User: The target is a DUF2789 domain-containing protein, possibly just one domain of it: MEQPVHPFSELFAQLGLPSDEASIRRFIAEHSPLPGDVRLEEAPFWTPAQAQLLREERIDDADWIVTIDQLNIALHTEAEDTGVSAG
The starting antibody Fv is: VH: QVQLVQSGAEVKKPGSSVKVSCKASGGTLSDYLISWVRQAPGQGLEWMGGIIPIYGTTNYAQKFQGRVTITADESTSTAYMELSSLRSEDTAVYYCARQFDAIVLRYLPPNLVRVIWGQGTTVTVSS VL: QSALTQPASVSASPGQSITISCTGTSSDMGDDNLLSWYQQHPGKAPKLLIFDVRMRPSGVSHRFSGSKSGNTASLTISGLQAEDEADYYCASLNLDNIQVFGTGTKVTVL

A model of the two together, with the target as the first chain:
Amino acid sequence: MEQPVHPFSELFAQLGLPSDEASIRRFIAEHSPLPGDVRLEEAPFWTPAQAQLLREERIDDADWIVTIDQLNIALHTEAEDTGVSAG
Amino acid sequence: QVQLVQSGAEVKKPGSSVKVSCKASGGTLSDYLISWVRQAPGQGLEWMGGIIPIYGTTNYAQKFQGRVTITADESTSTAYMELSSLRSEDTAVYYCARQFDAIVLRYLPPNLVRVIWGQGTTVTVSS
Amino acid sequence: QSALTQPASVSASPGQSITISCTGTSSDMGDDNLLSWYQQHPGKAPKLLIFDVRMRPSGVSHRFSGSKSGNTASLTISGLQAEDEADYYCASLNLDNIQVFGTGTKVTVL
């Protein structure tokens, strides 16, 4: 990749959130999917400081754009219908 | 529901080129790893290369470096794979697949993970 | 880049368990790489069974399980059923999104 890629762990640490792999996976499971019209930084679970960081890092630091876009993809991913009957 | 629809079967002569298309319907290709995978008759799967269309970043398997070109057209949600200097051993079924990139895939909960495959395109190279 | 090594074939009777091995280099099988398993029935596109060594996507039977030790990953199919007769491929995906498939294993249900 021509630009540096920051791992999710680094982004979550900057947000003041637990940054181990299991905690990040749990965060995504808990909050996905966001409605398609909700921008990542507009999600209701951010503090104002977290939302500001996401907004500013996308604008001010090209090295973070890919990682923030990847988090956006993860949080907008819908579960597949398994075909298993829900009781 | 997202589907990948590939272009139709091709019969080619040695030395020519083939360009296979892969169009997404019901979704996008932009943010995903779009891989091209081929399978010769009776043989295994072979990764050829991939692209993440929004960034234009491509990687090719070393075996195909110099003969394969992978591109995408975001306005039509279509990826392309072009293989040049065809030989009889390039006879195969060519698949496109939409998958999550390695960073996203590592952190996705299992119930969100999927790979979507095209139906395959048969390319026959014969004199 | 060499394909990951798998046995050419494995067979067992219905209800038995089988294990398919997948061995690669340290660069292909390192902890930074994601190791997946695909199932392919004749004439069909592959289907993802396992990703990241042992994680099952929705809709995949709990009879499929995965593990990895050193440079060798394993897929285990317990309670073998007729529909499990297919070809199976491991694959590694590195941080640069370069993927390498295994040589493939044909599973026959006797």
Where do they meet?

Model: Mostly at CDR-H3, which lies against the target's Phe8, a helix spanning Glu21 to Ala29, another carrying Gln70, Ile73 and Ala74, and the loop from Thr77 to Glu80. Antibody residues are marked VH or VL and numbered sequentially along each chain; unmarked residues are the target's. Structures and outcomes alike come from a prediction model, not from an assay.

User: What do VH Tyr107Gln and VL Ser58Asp do to the starting design?

Model: They bring a large predicted loss. VH Tyr107 rests against Phe8, Glu21 and Ile24, while VL Ser58 only grazes Thr82. The mutant has no reliable modelled pose. Losing an aromatic ring from a largely hydrophobic patch is the likelier cause, though the pairing prevents a firm answer.

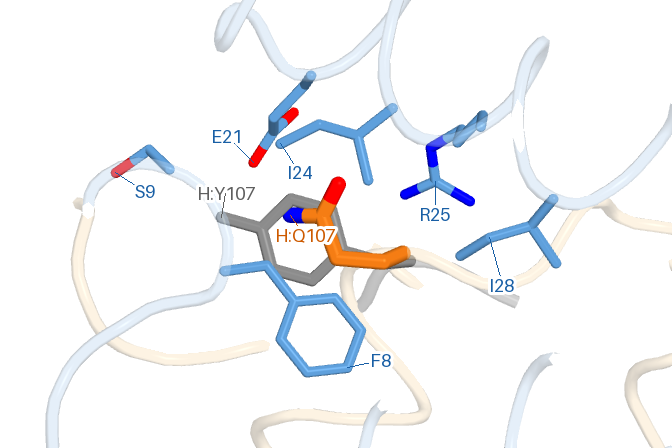
VH Tyr107Gln near Phe8, Glu21 and Ile24, with the old side chain gray, the new one orange and target residues blue. Here and below, any dashes link polar atoms that lie close in one sampled model; a bond that most other predictions lack is treated as absent in the text.

User: And VH Tyr107Met with VL Met55Gln?

Model: The modelled interface deteriorates. The methionine keeps Phe8 and Ile24, gives up Glu21 and reaches Ile28, Gln70, Leu71 and Ala74. VL Gln55 only brushes Arg25, where VL Met55 was packed, and the pose shifts. Touching more residues need not mean a better fit. The starting design remains the running best.

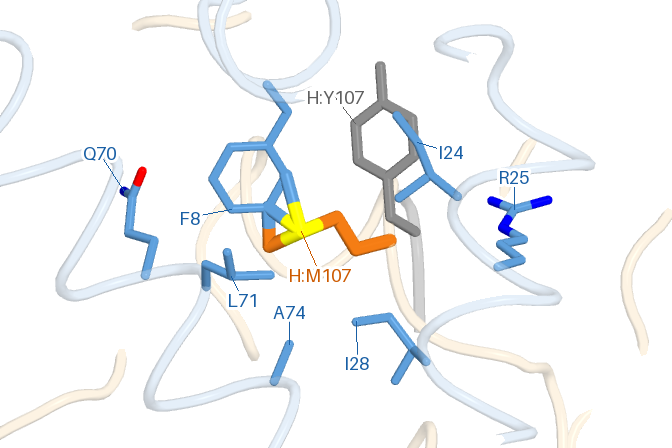
VH Tyr107Met among Phe8, Ile24, Ile28 and Leu71.

User: How does VH Ile103Gln fare?

Model: It is predicted to be advantageous and becomes the running best. The isoleucine simply packs against Phe8 and Gln70. Glutamine keeps both contacts, adds Pro7, and hydrogen bonds to Gln70 and the backbone of His6 and Phe8. Its amide apparently satisfies polar groups that a hydrocarbon cannot, outweighing a lost contact between VH Pro109 and Arg25.

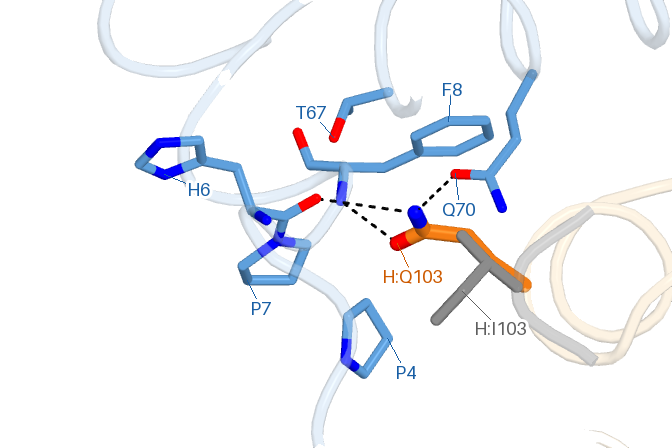
VH Ile103Gln beside His6, Pro7, Phe8 and Gln70.

User: What about VH Arg106Lys with VH Leu108Lys?

Model: That design is far less likely to bind, by the model, which cannot place it confidently. In the running best, VH Arg106 makes a backbone hydrogen bond with Arg25 and VH Leu108 sits on Ala74. A charge against that small nonpolar residue may be costly, but neither lysine is tested alone.

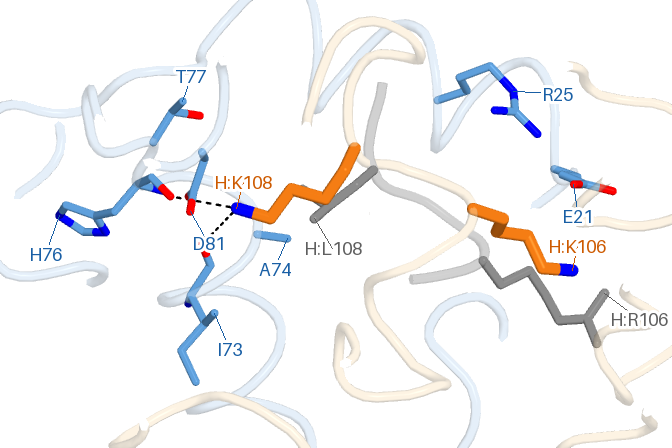
VH Arg106Lys and VH Leu108Lys with Glu21, Arg25, Ala74 and Thr77.

User: What happens with VH Arg114Pro and VL Asp52Asn?

Model: They are predicted to be tolerated, with no real gain, so neither is kept. Proline loses the arginine's packing on Glu80 and its hydrogen bond to the Glu78 backbone, and the pose shifts. VL Asn52 gives up a salt bridge to Arg25 but also removes a negative charge near Glu21, effects that may cancel.

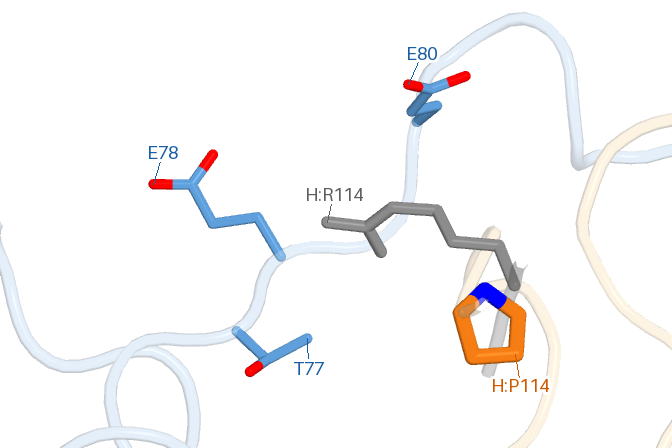
VH Arg114Pro near Thr77, Glu78 and Glu80.

User: And VH Pro109Gln with VH Leu112Phe?

Model: The pair is predicted to destabilize the complex severely, leaving no dependable pose. Before mutation, VH Pro109 contacts Ile28 and Ala29, and VH Leu112 lies along Thr77, Glu78 and Ala79. Proline restricts backbone motion, so replacing it could loosen the loop as well as remove nonpolar packing.

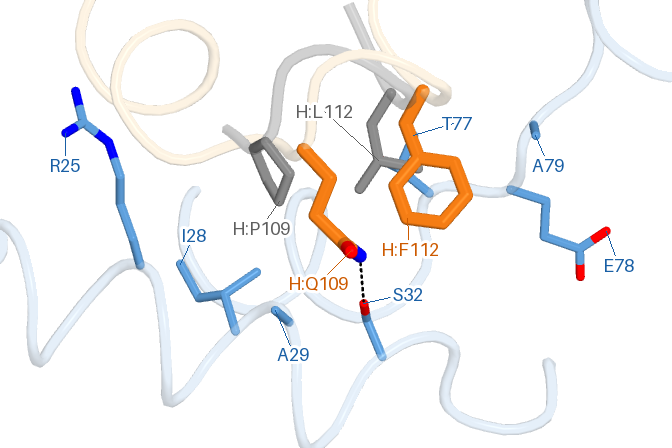
VH Pro109Gln and VH Leu112Phe with Ile28, Ala29, Thr77 and Ala79.

User: What does VH Leu112Thr do?

Model: It gives a predicted loss. Of leucine's partners, the shorter threonine retains only Thr77. Other contacts rearrange: VH Asn111 picks up Ala79, but VH Phe100 leaves Thr77 and VH Arg114 loses its bond to Glu78. Leucine's reach seems to help seat CDR-H3 against this target loop.

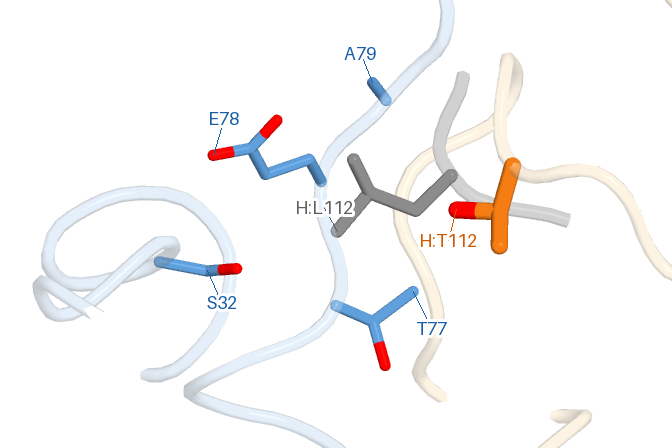
VH Leu112Thr beside Thr77, Glu78 and Ala79.

User: How about VH Tyr107Trp with VH Pro109Leu?

Model: This design is less likely to bind, by the model. Tryptophan touches the same residues as tyrosine, here Phe8, Glu21, Ile24 and Arg25, so its bulk wins no new partner. The leucine holds Ala29 but loses Ile28, and VH Arg114 again lets go of Glu78. Either mutation could be responsible.

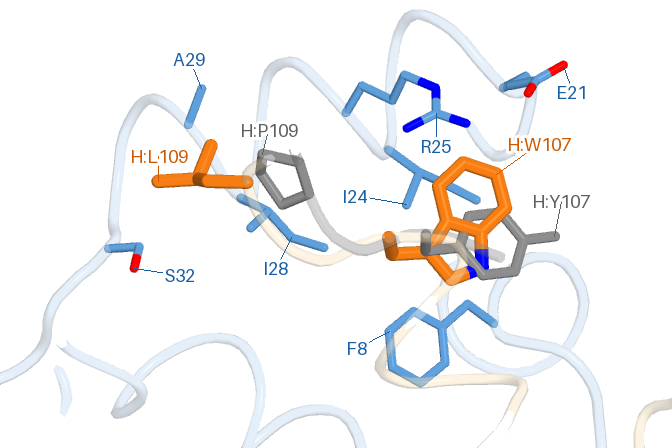
VH Tyr107Trp and VH Pro109Leu with Phe8, Ile24, Ile28 and Ala29.

User: What about VH Leu112Phe by itself?

Model: It is predicted to be damaging, although the contacts do not show why: phenylalanine keeps Thr77, Glu78 and Ala79 and adds Ser32. The loss is milder than when VH Pro109Gln accompanies it, suggesting that the proline's replacement contributes to that earlier result.

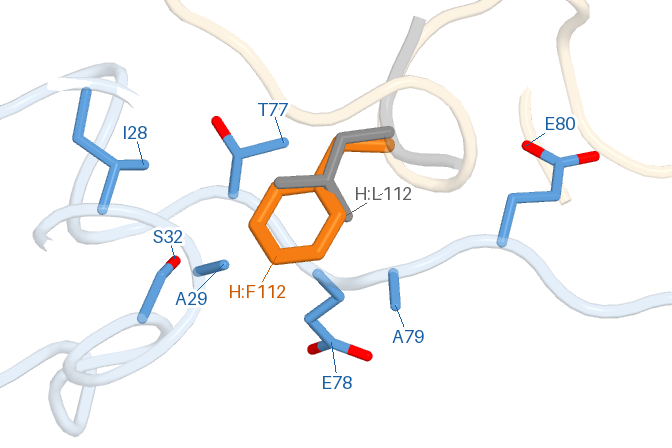
VH Leu112Phe near Ser32, Thr77, Glu78 and Ala79.

User: What comes of VH Asp101Glu with VL Asp96Glu?

Model: The modelled interface improves, and both join the running best. Each keeps its charge and lengthens by one carbon. VH Glu101 preserves the hydrogen bond and packing with Gln70, while VL Glu96 trades an unfavorable approach to Glu2 for contact with Met1. VH Val104 gains Ile73 and VH Leu108 gains Thr77, though VH Tyr55 loses a hydrogen bond to Asp69. Less repulsion and closer packing are both plausible reasons.

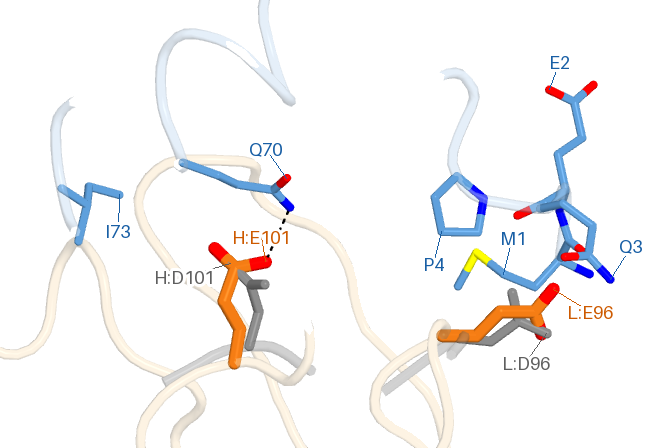
VH Asp101Glu and VL Asp96Glu with Met1, Glu2, Gln70 and Ile73.

User: And VH Asp31Arg with VL Asp52Asn?

Model: The predicted outcome is essentially unchanged, and the running best stays. VH Arg31 keeps the aspartate's contact with Ile73 and adds a salt bridge to Asp69. VL Asn52 again sheds both the bridge to Arg25 and the repulsion from Glu21. Swapping one salt bridge for another may simply break even.

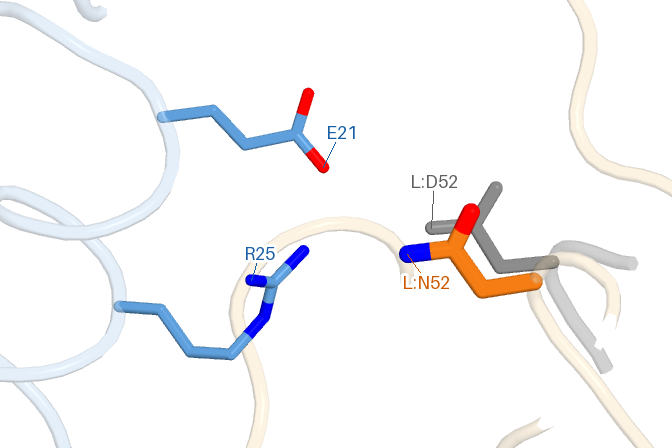
VL Asp52Asn beside Glu21 and Arg25.

User: What is the effect of VH Val104Glu?

Model: It causes a large predicted loss. Valine nestles against Gln70, Ile73 and Ala74, whereas glutamate keeps only Ala74. VH Glu101 also stops packing on Gln70, and VH Leu108 leaves Thr77. This mostly nonpolar helix face probably cannot compensate a carboxylate for the water it displaces.

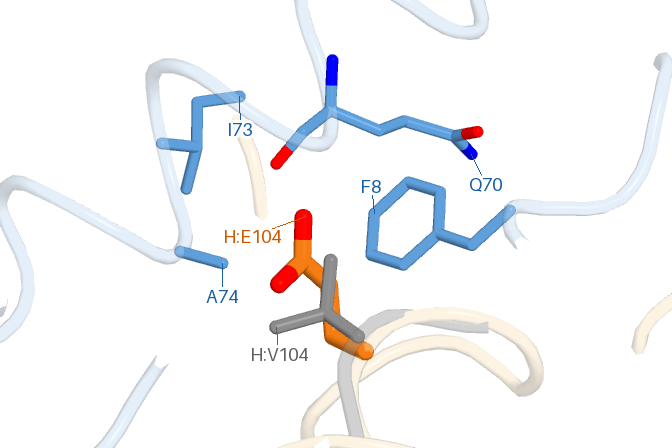
VH Val104Glu against Gln70, Ile73 and Ala74.

User: What about VH Arg106Ile with VH Arg114Asp?

Model: Together they are predicted to be very damaging. VH Ile106 retains packing on Glu21 and the backbone bond with Arg25, but loses the salt bridge that arginine makes to Glu21 in the running best. VH Asp114 abandons Glu78 and Glu80, and the pose shifts. Since proline at VH 114 is tolerated in its pairing, the trouble may be an acid near this acidic loop, the change at VH 106, or both.

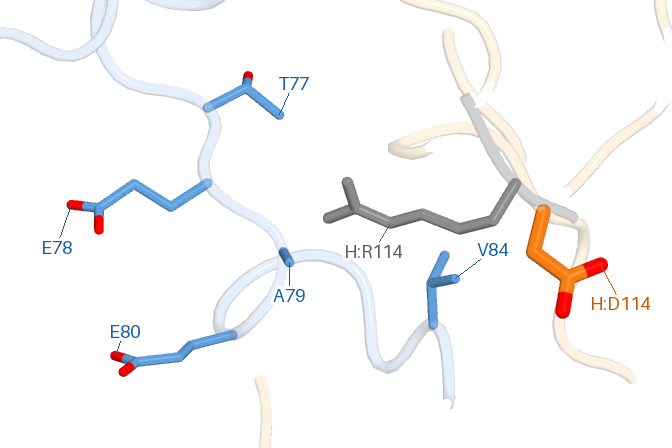
VH Arg114Asp with Glu78, Glu80 and Val84.

User: How do VH Glu101Asp and VH Gln103Ile fare?

Model: These reversions make the design much less likely to bind, by the model. VH Asp101 still bonds to Gln70, but VH Ile103 keeps only its packing on Phe8 and Gln70, forfeiting Pro7 and the glutamine's hydrogen bonds. That fits the earlier predicted gain from glutamine alone, though the aspartate may contribute too.

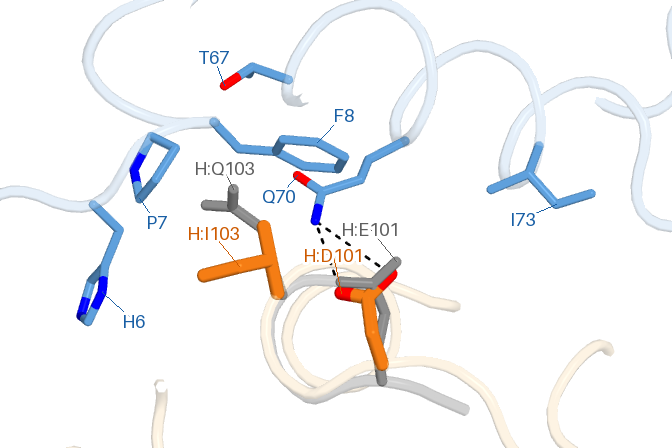
VH Glu101Asp and VH Gln103Ile with His6, Pro7, Phe8 and Gln70.

User: And VH Tyr107Met on its own?

Model: The modelled interface deteriorates sharply. Methionine again keeps Phe8 and Ile24 but leaves Glu21 for Ile28, Leu71 and Ala74. Meanwhile VH Gln103 loses its bond to the Phe8 backbone, VH Val104 loses Ala74 and VH Leu108 loses Thr77. This round isolates the tyrosine's value: its rigid ring appears to position its neighbors as well as cover the patch.

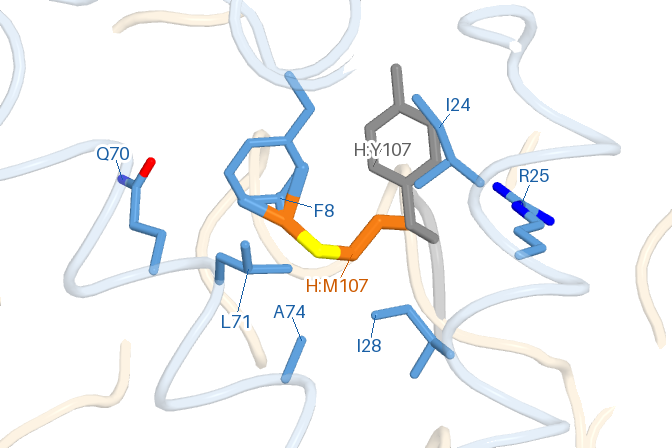
VH Tyr107Met with Phe8, Ile24, Ile28, Leu71 and Ala74.

User: What do VH Ile54Arg and VH Tyr55Leu do?

Model: They are predicted to stabilize the complex and are carried into the running best. In CDR-H2, VH Ile54 has no lasting target contact, whereas the longer arginine reaches Ile73. VH Leu55 gives up the tyrosine's packing on Val66 and Asp69. A positive charge might suit this acidic target, but no new salt bridge appears, and the contacts explain the result only partly.

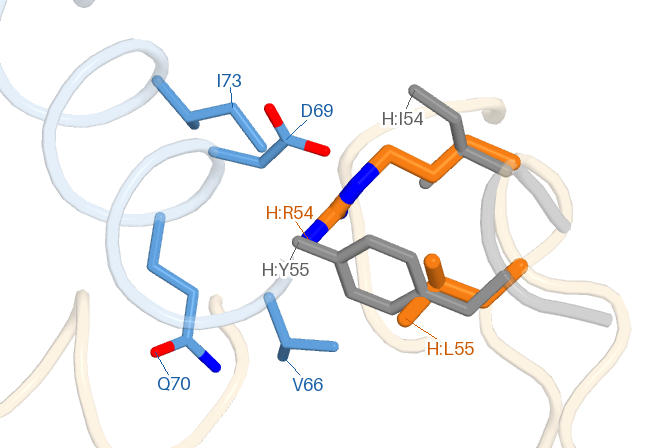
VH Ile54Arg and VH Tyr55Leu near Val66, Asp69 and Ile73.

User: What about VH Gln103Ile with VH Leu112Lys?

Model: The result is a large predicted loss, so neither is kept. Isoleucine again removes the hydrogen bonds to His6, Phe8 and Gln70. VH Lys112 bonds to Ser32 and the Thr77 backbone but loses leucine's contact with Ala79, and VH Arg54 slips off Ile73. The lysine's new bonds apparently cannot make up for these losses, and its own effect is unresolved.

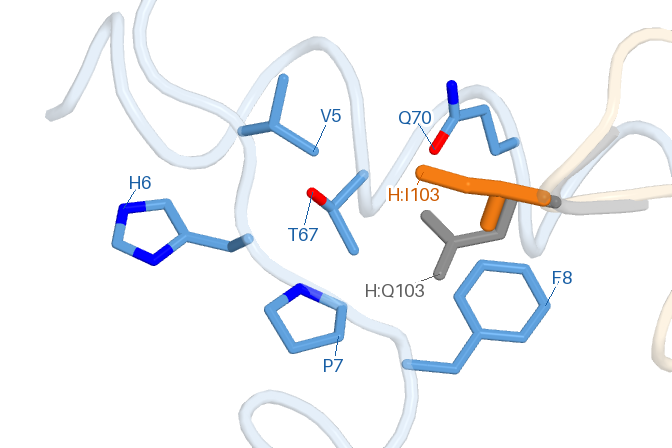
VH Gln103Ile beside His6, Pro7, Phe8 and Gln70.

User: Which design is best overall?

Model: The one carrying VH Ile54Arg, VH Tyr55Leu, VH Asp101Glu, VH Ile103Gln and VL Asp96Glu. It has a confidently modelled interface and is predicted to be far more likely to bind than the start. Its sequence is: VH: QVQLVQSGAEVKKPGSSVKVSCKASGGTLSDYLISWVRQAPGQGLEWMGGIIPRLGTTNYAQKFQGRVTITADESTSTAYMELSSLRSEDTAVYYCARQFEAQVLRYLPPNLVRVIWGQGTTVTVSS VL: QSALTQPASVSASPGQSITISCTGTSSDMGDDNLLSWYQQHPGKAPKLLIFDVRMRPSGVSHRFSGSKSGNTASLTISGLQAEDEADYYCASLNLENIQVFGTGTKVTVL

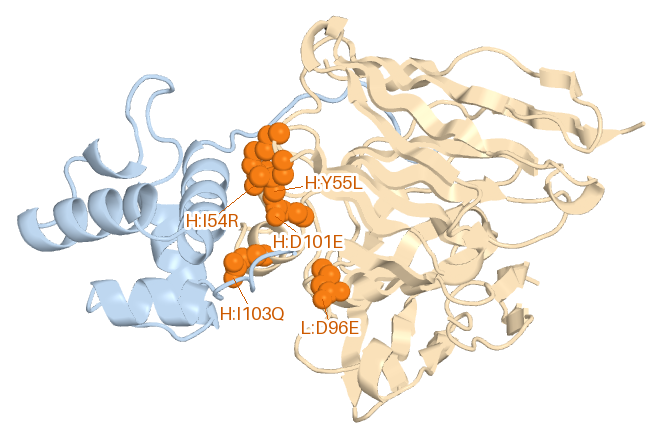
The whole final complex, with the target pale blue, the antibody pale orange and side chains that differ from the start as orange spheres.

User: What does this target want from a binder?

Model: The predictions favor a CDR-H3 that combines well-fitted nonpolar packing with precise hydrogen bonds. Single mutations support glutamine at VH 103 for Gln70 and the His6 and Phe8 backbone, valine at VH 104 on Ile73 and Ala74, tyrosine at VH 107 on Phe8, Glu21 and Ile24, and leucine at VH 112 along Thr77 to Ala79.

Paired mutations suggest, less firmly, keeping VH Arg106, VH Leu108 and VH Pro109, and adopting glutamates at VH 101 and VL 96 and the VH Arg54 and VH Leu55 pair. The salt bridge from VL Asp52 looks dispensable.

The predictions disfavor a charge at VH 104, a flexible chain in place of the ring at VH 107, and smaller or bulkier side chains at VH 112. An acid at VH 114, facing Glu78 and Glu80, is also suspect.